Biochemist: How does a small helical binder grip a surface where an exposed phenylalanine and a pair of valines lie among charged side chains? That is the problem posed by this site on a bacterial SUF system NifU family Fe-S cluster assembly protein.

The target sequence is: MNPGGEVQFTDEIYREVILDHYRSPRHSGEMADPDVFEAGINPLCGDELMLFLKFKGVAIAEIAFKGKGCSISQASASMMTEAVQDLDVFRAEALAREFKDMMLEGRPAESLSAELEDAKSLEGVKRYPVRVKCAVLAWNTLLEALKKRGKI

The starting minibinder, 65 residues long, is: GPIRALTEEELAKLYEDAGLFRAAVKAGDKELAEETANEVREVLRATGDKKVLRNFEEWAERLLQ

This is the structural model for those sequences.
């Protein structure tokens, strides 16, 4: 077994969405000449994420990730990159904060924006508090990358 | 008409003003927040990109809550 904490999923619609993203990750890979590169690390379990962004004006024109860690962190990164591809930075930050509000502040999944439809499946991860950090890693990494894009 | 692209100088100014808006809101400086938001709006309106302008307004509103 991978000591990084793979999650076994059976029999629920949301579990199948998570498994699909884990087994067929969107935007997985490196980018040769990114405008922004950002690395995220979850110190509790050692999950690692590399995020590569290319911008056109204020829009995220290309996004890619490469990661090492549990199935939750990988699936979440796949969902995040798919959700924010082609969005402007203001919308992308707003979505990241909506997702984190669901995971950390009790915002109901059904209230999330349509771009986060697949990411709603991660609400059930809240049952496992250690895994919440796995789920938010990609979104925190995105927020840090967007800070690098702007002059914060 | 098509959406006009921002120049590198306009883009840098836009990000700088958006960052100052965030800082001004956090500091409670309403005059600076309004000024910086208007600077961002002016640039975005000139592009013709109504979707980005709407998304900026929603982003700014969240910060003001």
């Amino acid at each position: 077994m991978n000591p990084g904490g793979e999650v076994q999923f059976t029999d629920e619609i949301y579990r199948e969405v998570i498994l699909d993203h884990y087994r067929s990750p969107r935007h997985s890979g490196e980018m040769a000449d990114p405008d922004v590169f950002e690395a995220g690390i979850n110190p509790l379990c050692g999950d690692e994420l590399m995020l590569f962004l290319k911008f056109k004006g204020v829009a995220i024109a290309e996004i890619a990730f490469k990661g090492k860690g549990c199935s939750i962190s990988q699936a979440s990164a796949s969902m995040m990159t798919e959700a924010v591809q082609d969005l402007d930075v203001f919308r992308a930050e707003a979505l990241a904060r909506e997702f984190k509000d669901m995971m950390l502040e009790g915002r109901p999944a059904e209230s999330l924006s349509a771009e986060l439809e697949d990411a709603k499946s991660l609400e059930g991860v809240k049952r496992y508090p250690v895994r919440v950090k796995c789920a938010v890693l990609a979104w925190n990494t995105l927020l840090e990358a967007l800070k690098k894009r702007g002059k914060i | 008409g098509p959406i006009r692209a921002l120049t590198e100088e306009e883009l840098a100014k836009l990000y700088e003003d958006a960052g100052l808006f965030r800082a001004a809101v956090k500091a409670g400086d309403k005059e600076l927040a309004e000024e910086t938001a208007n600077e961002v709006r002016e640039v975005l309106r000139a592009t013709g990109d109504k979707k980005v302008l709407r998304n900026f307004e929603e982003w700014a509103e969240r910060l003001l809550q």

Structural biologist: Every structure and effect we discuss rests on a computed prediction of the interface, not on measurement. At the start, binder helix 1 lays L11, L14, Y15 and A18 across the region around target G57, V58 and F90, while binder R22 forms a salt bridge with target E93. Helix 3 brings V52, N55, F56, W59 and R62 to the target stretch that begins at D88. Each variant is made from the best design so far, the incumbent, and compared with it.

Biochemist: What does G19E do in helix 1?

Structural biologist: It is predicted to improve binding and is carried forward. The glycine has no steady target contact, and the glutamate only grazes target K147. Opposite charges may help, as may replacing a flexible glycine within a helix.

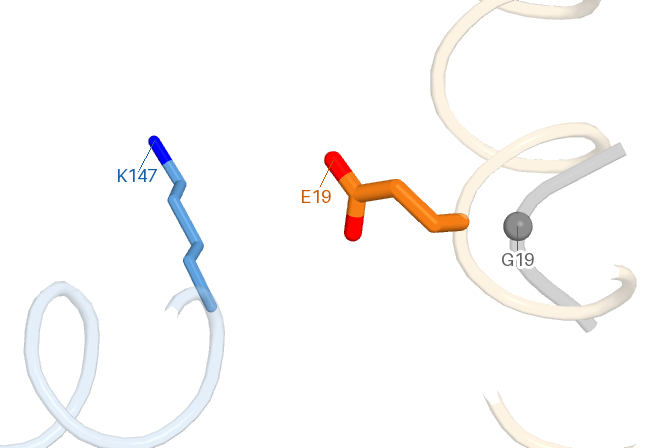
Binder change G19E beside target K147, with the old residue in gray, the new side chain in orange and the target in blue. These views use one predicted model apiece and draw its polar contacts as dashes; the text goes by what most predictions agree on, which may be fewer bonds.

Biochemist: And N55H, F56M and L64M together in helix 3?

Structural biologist: That is a predicted gain, and all three join the incumbent. H55 keeps the asparagine's hydrogen bond to target D88 and its contact with target R91. M56 rests against target F90, as the phenylalanine does, and position 64 stays off the interface. Binder L44 now reaches F90 too. Perhaps the flexible methionine lets that ring settle between the helices, but no single change can take the credit.

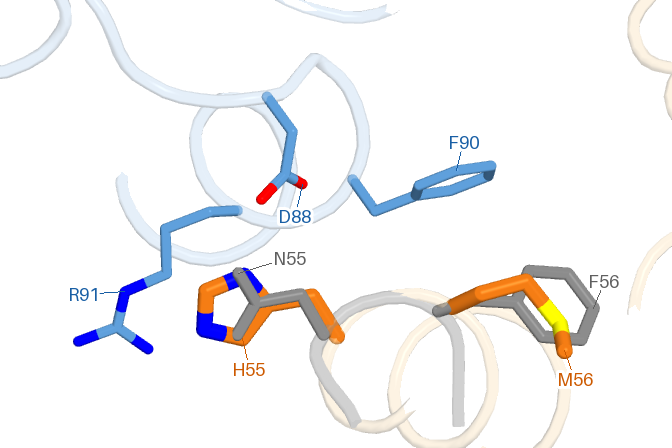
Binder changes N55H and F56M with target D88, F90 and R91.

Biochemist: What about L14I, E42A and R62L, one in each helix?

Structural biologist: The set is predicted to be advantageous and is kept. Position 14 still meets target V58, position 62 lies against target A94 before and after, and position 42 has no steady partner. The new contacts arise elsewhere: binder Y15 hydrogen-bonds to the backbone of target G57, while binder E19 and R22 settle against target K147 and E93, respectively. I infer that the changes collectively adjust how helix 1 sits.

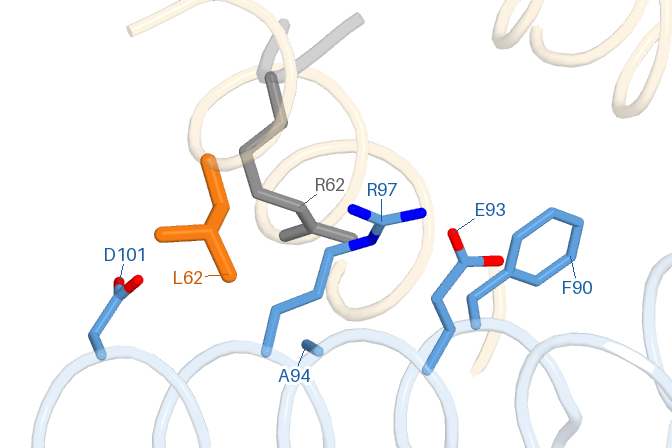
Binder change R62L with target F90, E93, A94, R97 and D101.

Biochemist: How does V52Y with H55M fare?

Structural biologist: It brings a large predicted loss, so the incumbent stands. There, V52 fits among target V58, D88 and F90, and H55 hydrogen-bonds to D88. The variant cannot be placed reliably on the target. Tyrosine may be too bulky, and methionine cannot replace histidine's hydrogen bond, but either change could be responsible.

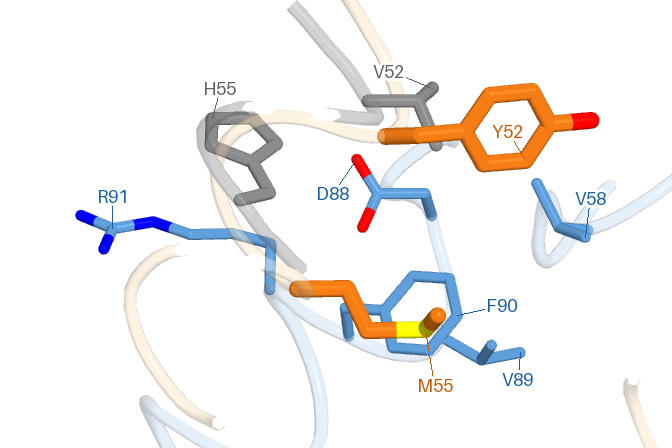
Binder changes V52Y and H55M laid onto the incumbent's pose, near target V58, D88, F90 and R91.

Biochemist: What happens with Y15M alone?

Structural biologist: It is predicted to impair binding severely and is dropped. The tyrosine lies against target V58, V89 and R149 and hydrogen-bonds to the G57 backbone. With methionine, no dependable bound arrangement emerges. Hydrophobicity alone seems insufficient here, since methionine offers neither a flat ring nor a hydroxyl.

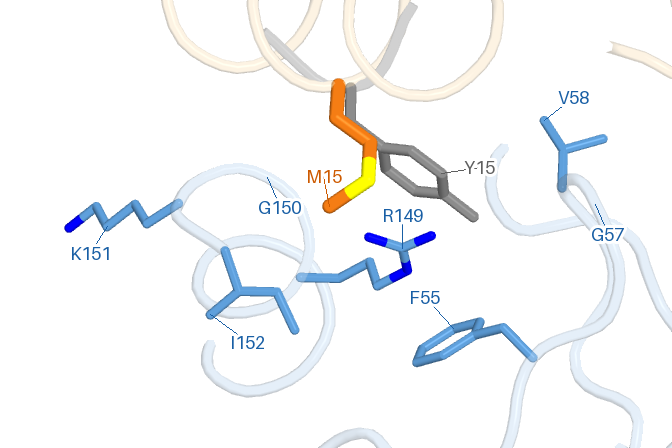
Binder change Y15M laid onto the incumbent's pose, near target G57, V58, R149 and G150.

Biochemist: And its neighbor, E16F?

Structural biologist: That is predicted to be very damaging, so E16 stays. The glutamate only brushes target G150, yet the variant's placement becomes uncertain. So light a contact does not explain so large an effect.

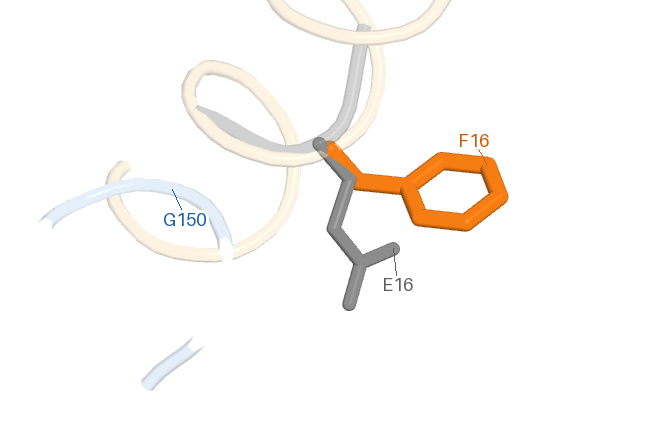
Binder change E16F laid onto the incumbent's pose, beside target G150.

Biochemist: What does L44Y do in helix 2?

Structural biologist: The predicted loss is large, and leucine is retained. L44 touches target F90, whereas the tyrosine variant has no trustworthy position on the target. A longer, rigid side chain with a polar tip may crowd the space that receives F90.

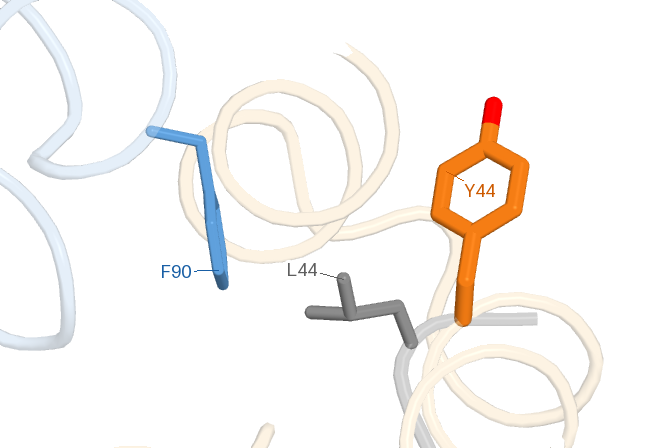
Binder change L44Y laid onto the incumbent's pose, beside target F90.

Biochemist: How about K30R with V52T?

Structural biologist: The pair is predicted to improve binding and gives the new incumbent. Position 30, in helix 2, has no steady target contact either way. T52 keeps valine's contacts with target D88 and F90 but gives up V58, and binder E19 loosens against target K147. Threonine has valine's branched shape plus a hydroxyl, which may suit the boundary between an acid and an aromatic ring. Still, no new contact explains the gain, and the changes are not separated.

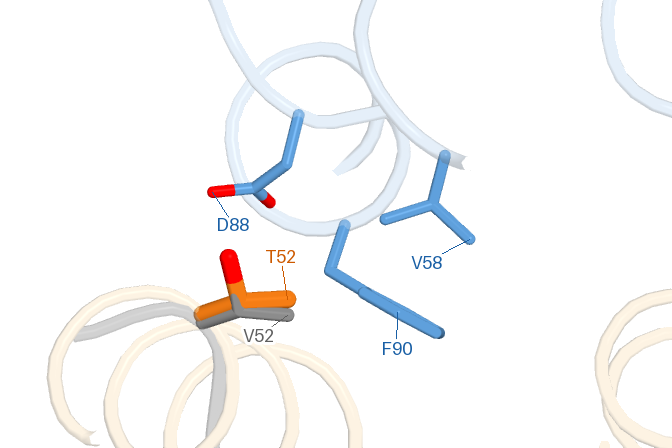
Binder change V52T with target V58, D88 and F90.

Biochemist: What comes of A18V in helix 1?

Structural biologist: It is predicted to impair binding and is not kept. In the incumbent, A18 no longer has a steady target contact. Valine reaches target F90, and binder L62 gains target R97. However, binder Y15 loses its hydrogen bond to target G57 and its contact with V89, and binder R22 fits less closely against target E93. The extra bulk may nudge helix 1 out of place, so a new contact can cost more than it brings.

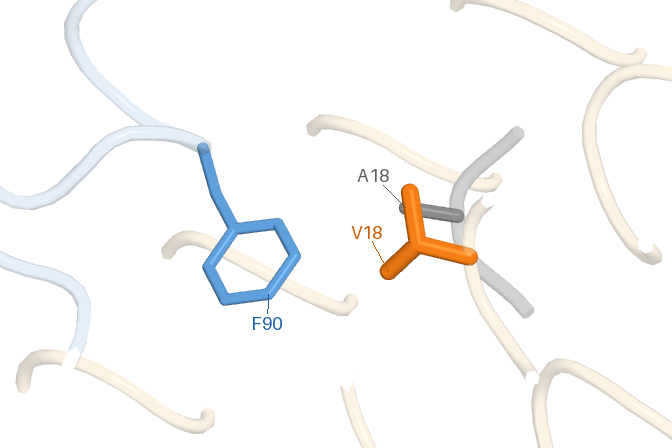
Binder change A18V beside target F90.

Biochemist: Suppose H55N and M56F restore the starting residues, alongside L62Q?

Structural biologist: The combination is predicted to be strongly damaging, and the incumbent holds. Locally, little seems amiss: N55 hydrogen-bonds to target D88, F56 meets target F90, and Q62 keeps target A94 while adding a hydrogen bond to its backbone and a contact with R97. But in helix 1, I14 loses target V58, Y15 loses its bond to target G57, and R22 loosens against target E93. These helix 3 changes seem to act across the interface, though I cannot apportion the effect.

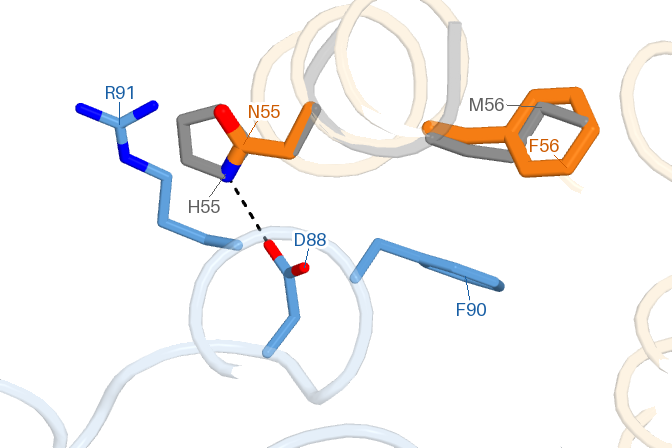
Binder changes H55N and M56F with target D88, F90 and R91.

Biochemist: What about L11Y, E19T and V40Y?

Structural biologist: Together they give a large predicted loss, and none is adopted. In the incumbent, L11 rests on target G57, E19 skims target K147, and V40, in helix 2, meets target F90. The variant has no reliable pose. Either tyrosine could overfill its space, and threonine removes a charge and is less favorable in helices, so the cause remains open.

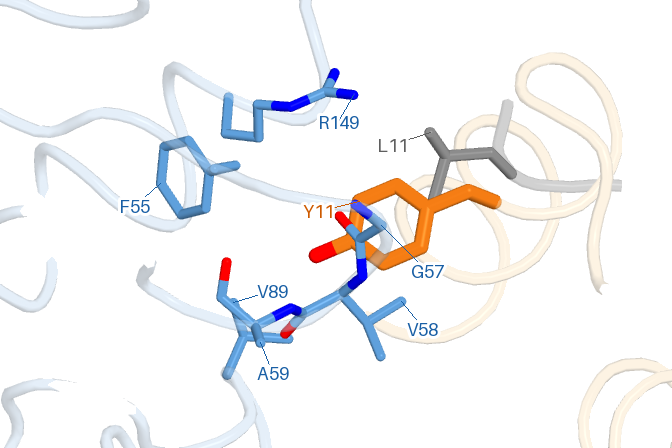
Binder change L11Y laid onto the incumbent's pose, near target F55, G57, V58 and V89.

Biochemist: And L44I, which swaps one isomer for another?

Structural biologist: It is predicted to impair binding greatly, so L44 remains. Both side chains touch target F90, but with isoleucine, binder Y15 loses its hydrogen bond to target G57. Branching nearer the backbone may alter how the helices fit together. Taken with L44Y, this suggests that leucine's particular shape matters.

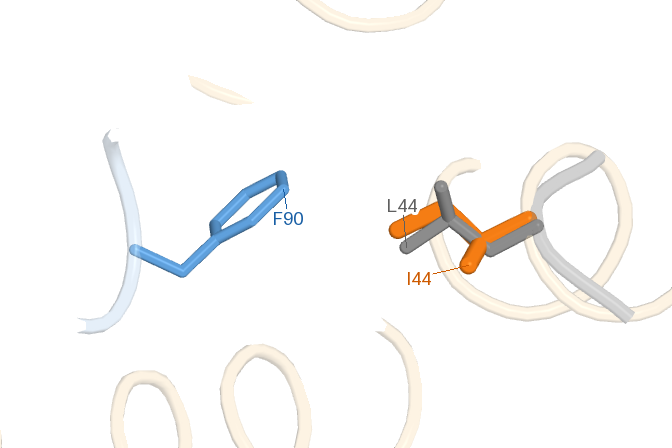
Binder change L44I beside target F90.

Biochemist: What does L32R do in the same helix?

Structural biologist: It is predicted to be advantageous and enters the incumbent. Neither residue has a steady target contact, and binder R22 even loses some close packing with target E93. The contacts do not account for this gain.

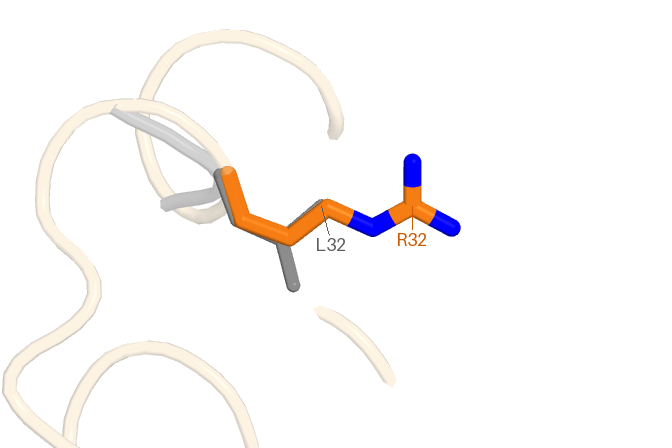
Binder change L32R, with no target residue close enough to be drawn.

Biochemist: How does Y15Q with E58Y turn out?

Structural biologist: A heavy loss is predicted, and both are discarded. Y15 bonds to the target G57 backbone and lies against V58, V89, R149 and G150, while E58, in helix 3, only brushes target R91. The variant finds no convincing placement. Glutamine can form hydrogen bonds but lacks the ring's broad surface. That explanation agrees with Y15M, although E58Y may contribute.

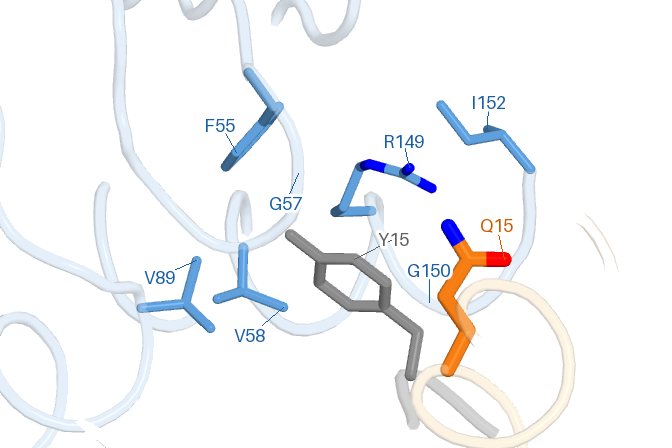
Binder change Y15Q laid onto the incumbent's pose, near target G57, V58, V89, R149 and G150.

Biochemist: And M56Q with W59D in helix 3?

Structural biologist: They are predicted to be highly damaging, leaving the incumbent in place. M56 and W59 both cover target F90, and W59 also hydrogen-bonds to target E93. The variant's bound position is uncertain. The pair probably strips nonpolar cover from F90, and aspartate could repel E93, but their separate effects are unknown.

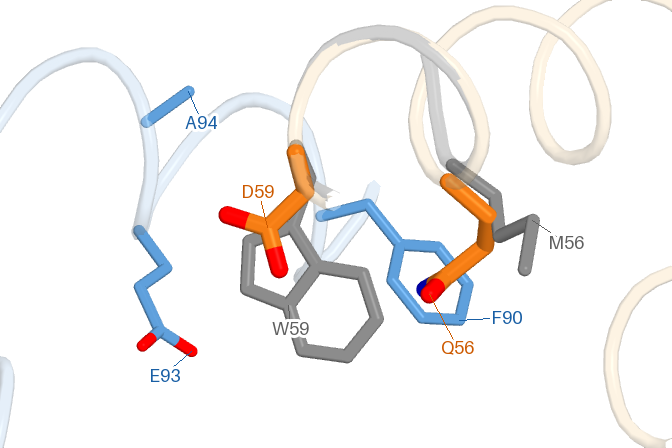
Binder changes W59D and M56Q laid onto the incumbent's pose, near target F90, E93 and A94.

Biochemist: What happens with E19I?

Structural biologist: The result is a large predicted loss, so glutamate stays. Its light touch on target K147 gives way to isoleucine lying against target G150. Binder L62 gains target R97, and binder R22 moves away from that like charge, but binder I14 and V40 both lose target F90. I infer that the binder shifts at the expense of enclosing that ring.

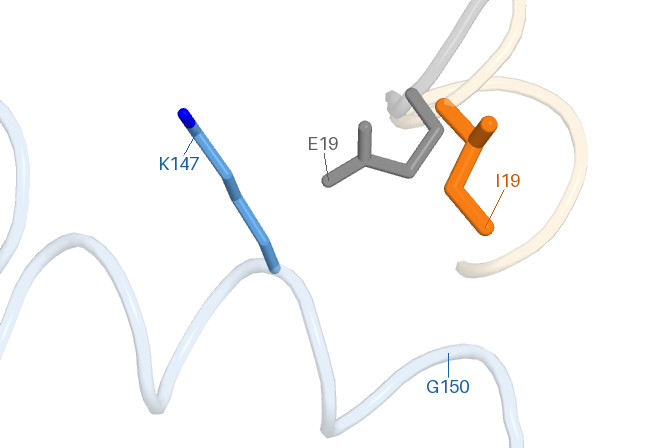
Binder change E19I with target K147 and G150.

Biochemist: Which design is best overall?

Structural biologist: The incumbent established by L32R, which also carries L14I, G19E, K30R, E42A, V52T, N55H, F56M, R62L and L64M. It shows a large predicted gain over the start, with a confidently modelled interface, though whether it really binds is unknown.

Its sequence is: GPIRALTEEELAKIYEDAELFRAAVKAGDRERAEETANEVRAVLRATGDKKTLRHMEEWAELLMQ

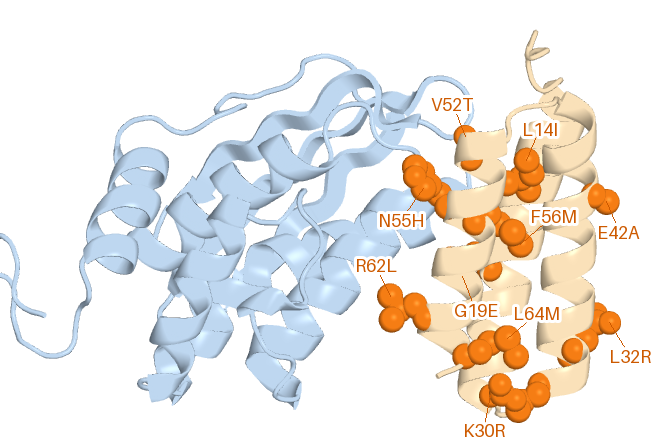
The whole final complex, with the target in pale blue, the binder in pale orange and side chains that differ from the start as orange spheres.

Biochemist: So what does this target want from a binder?

Structural biologist: The predictions favor a largely nonpolar cradle for target F90, built from binder I14, V40, L44, M56 and W59. They also favor tyrosine at binder position 15, with its ring against target V58 and V89 and a hydrogen bond to the G57 backbone. Around the rim, the favored design is polar: a compact T52 and a hydrogen-bonding H55 beside target D88, R22 paired with target E93, and glutamate at 19 near target K147.

They disfavor extra bulk at binder position 18, reshaping L44, and replacing E16 or E19 with large hydrophobic residues. Less certainly, because those changes come in combinations, they disfavor tyrosine at 11, 40 or 52 and polar replacements at 56 and 59. Above all, they favor keeping target F90 enclosed and binder Y15 seated over adding contacts elsewhere.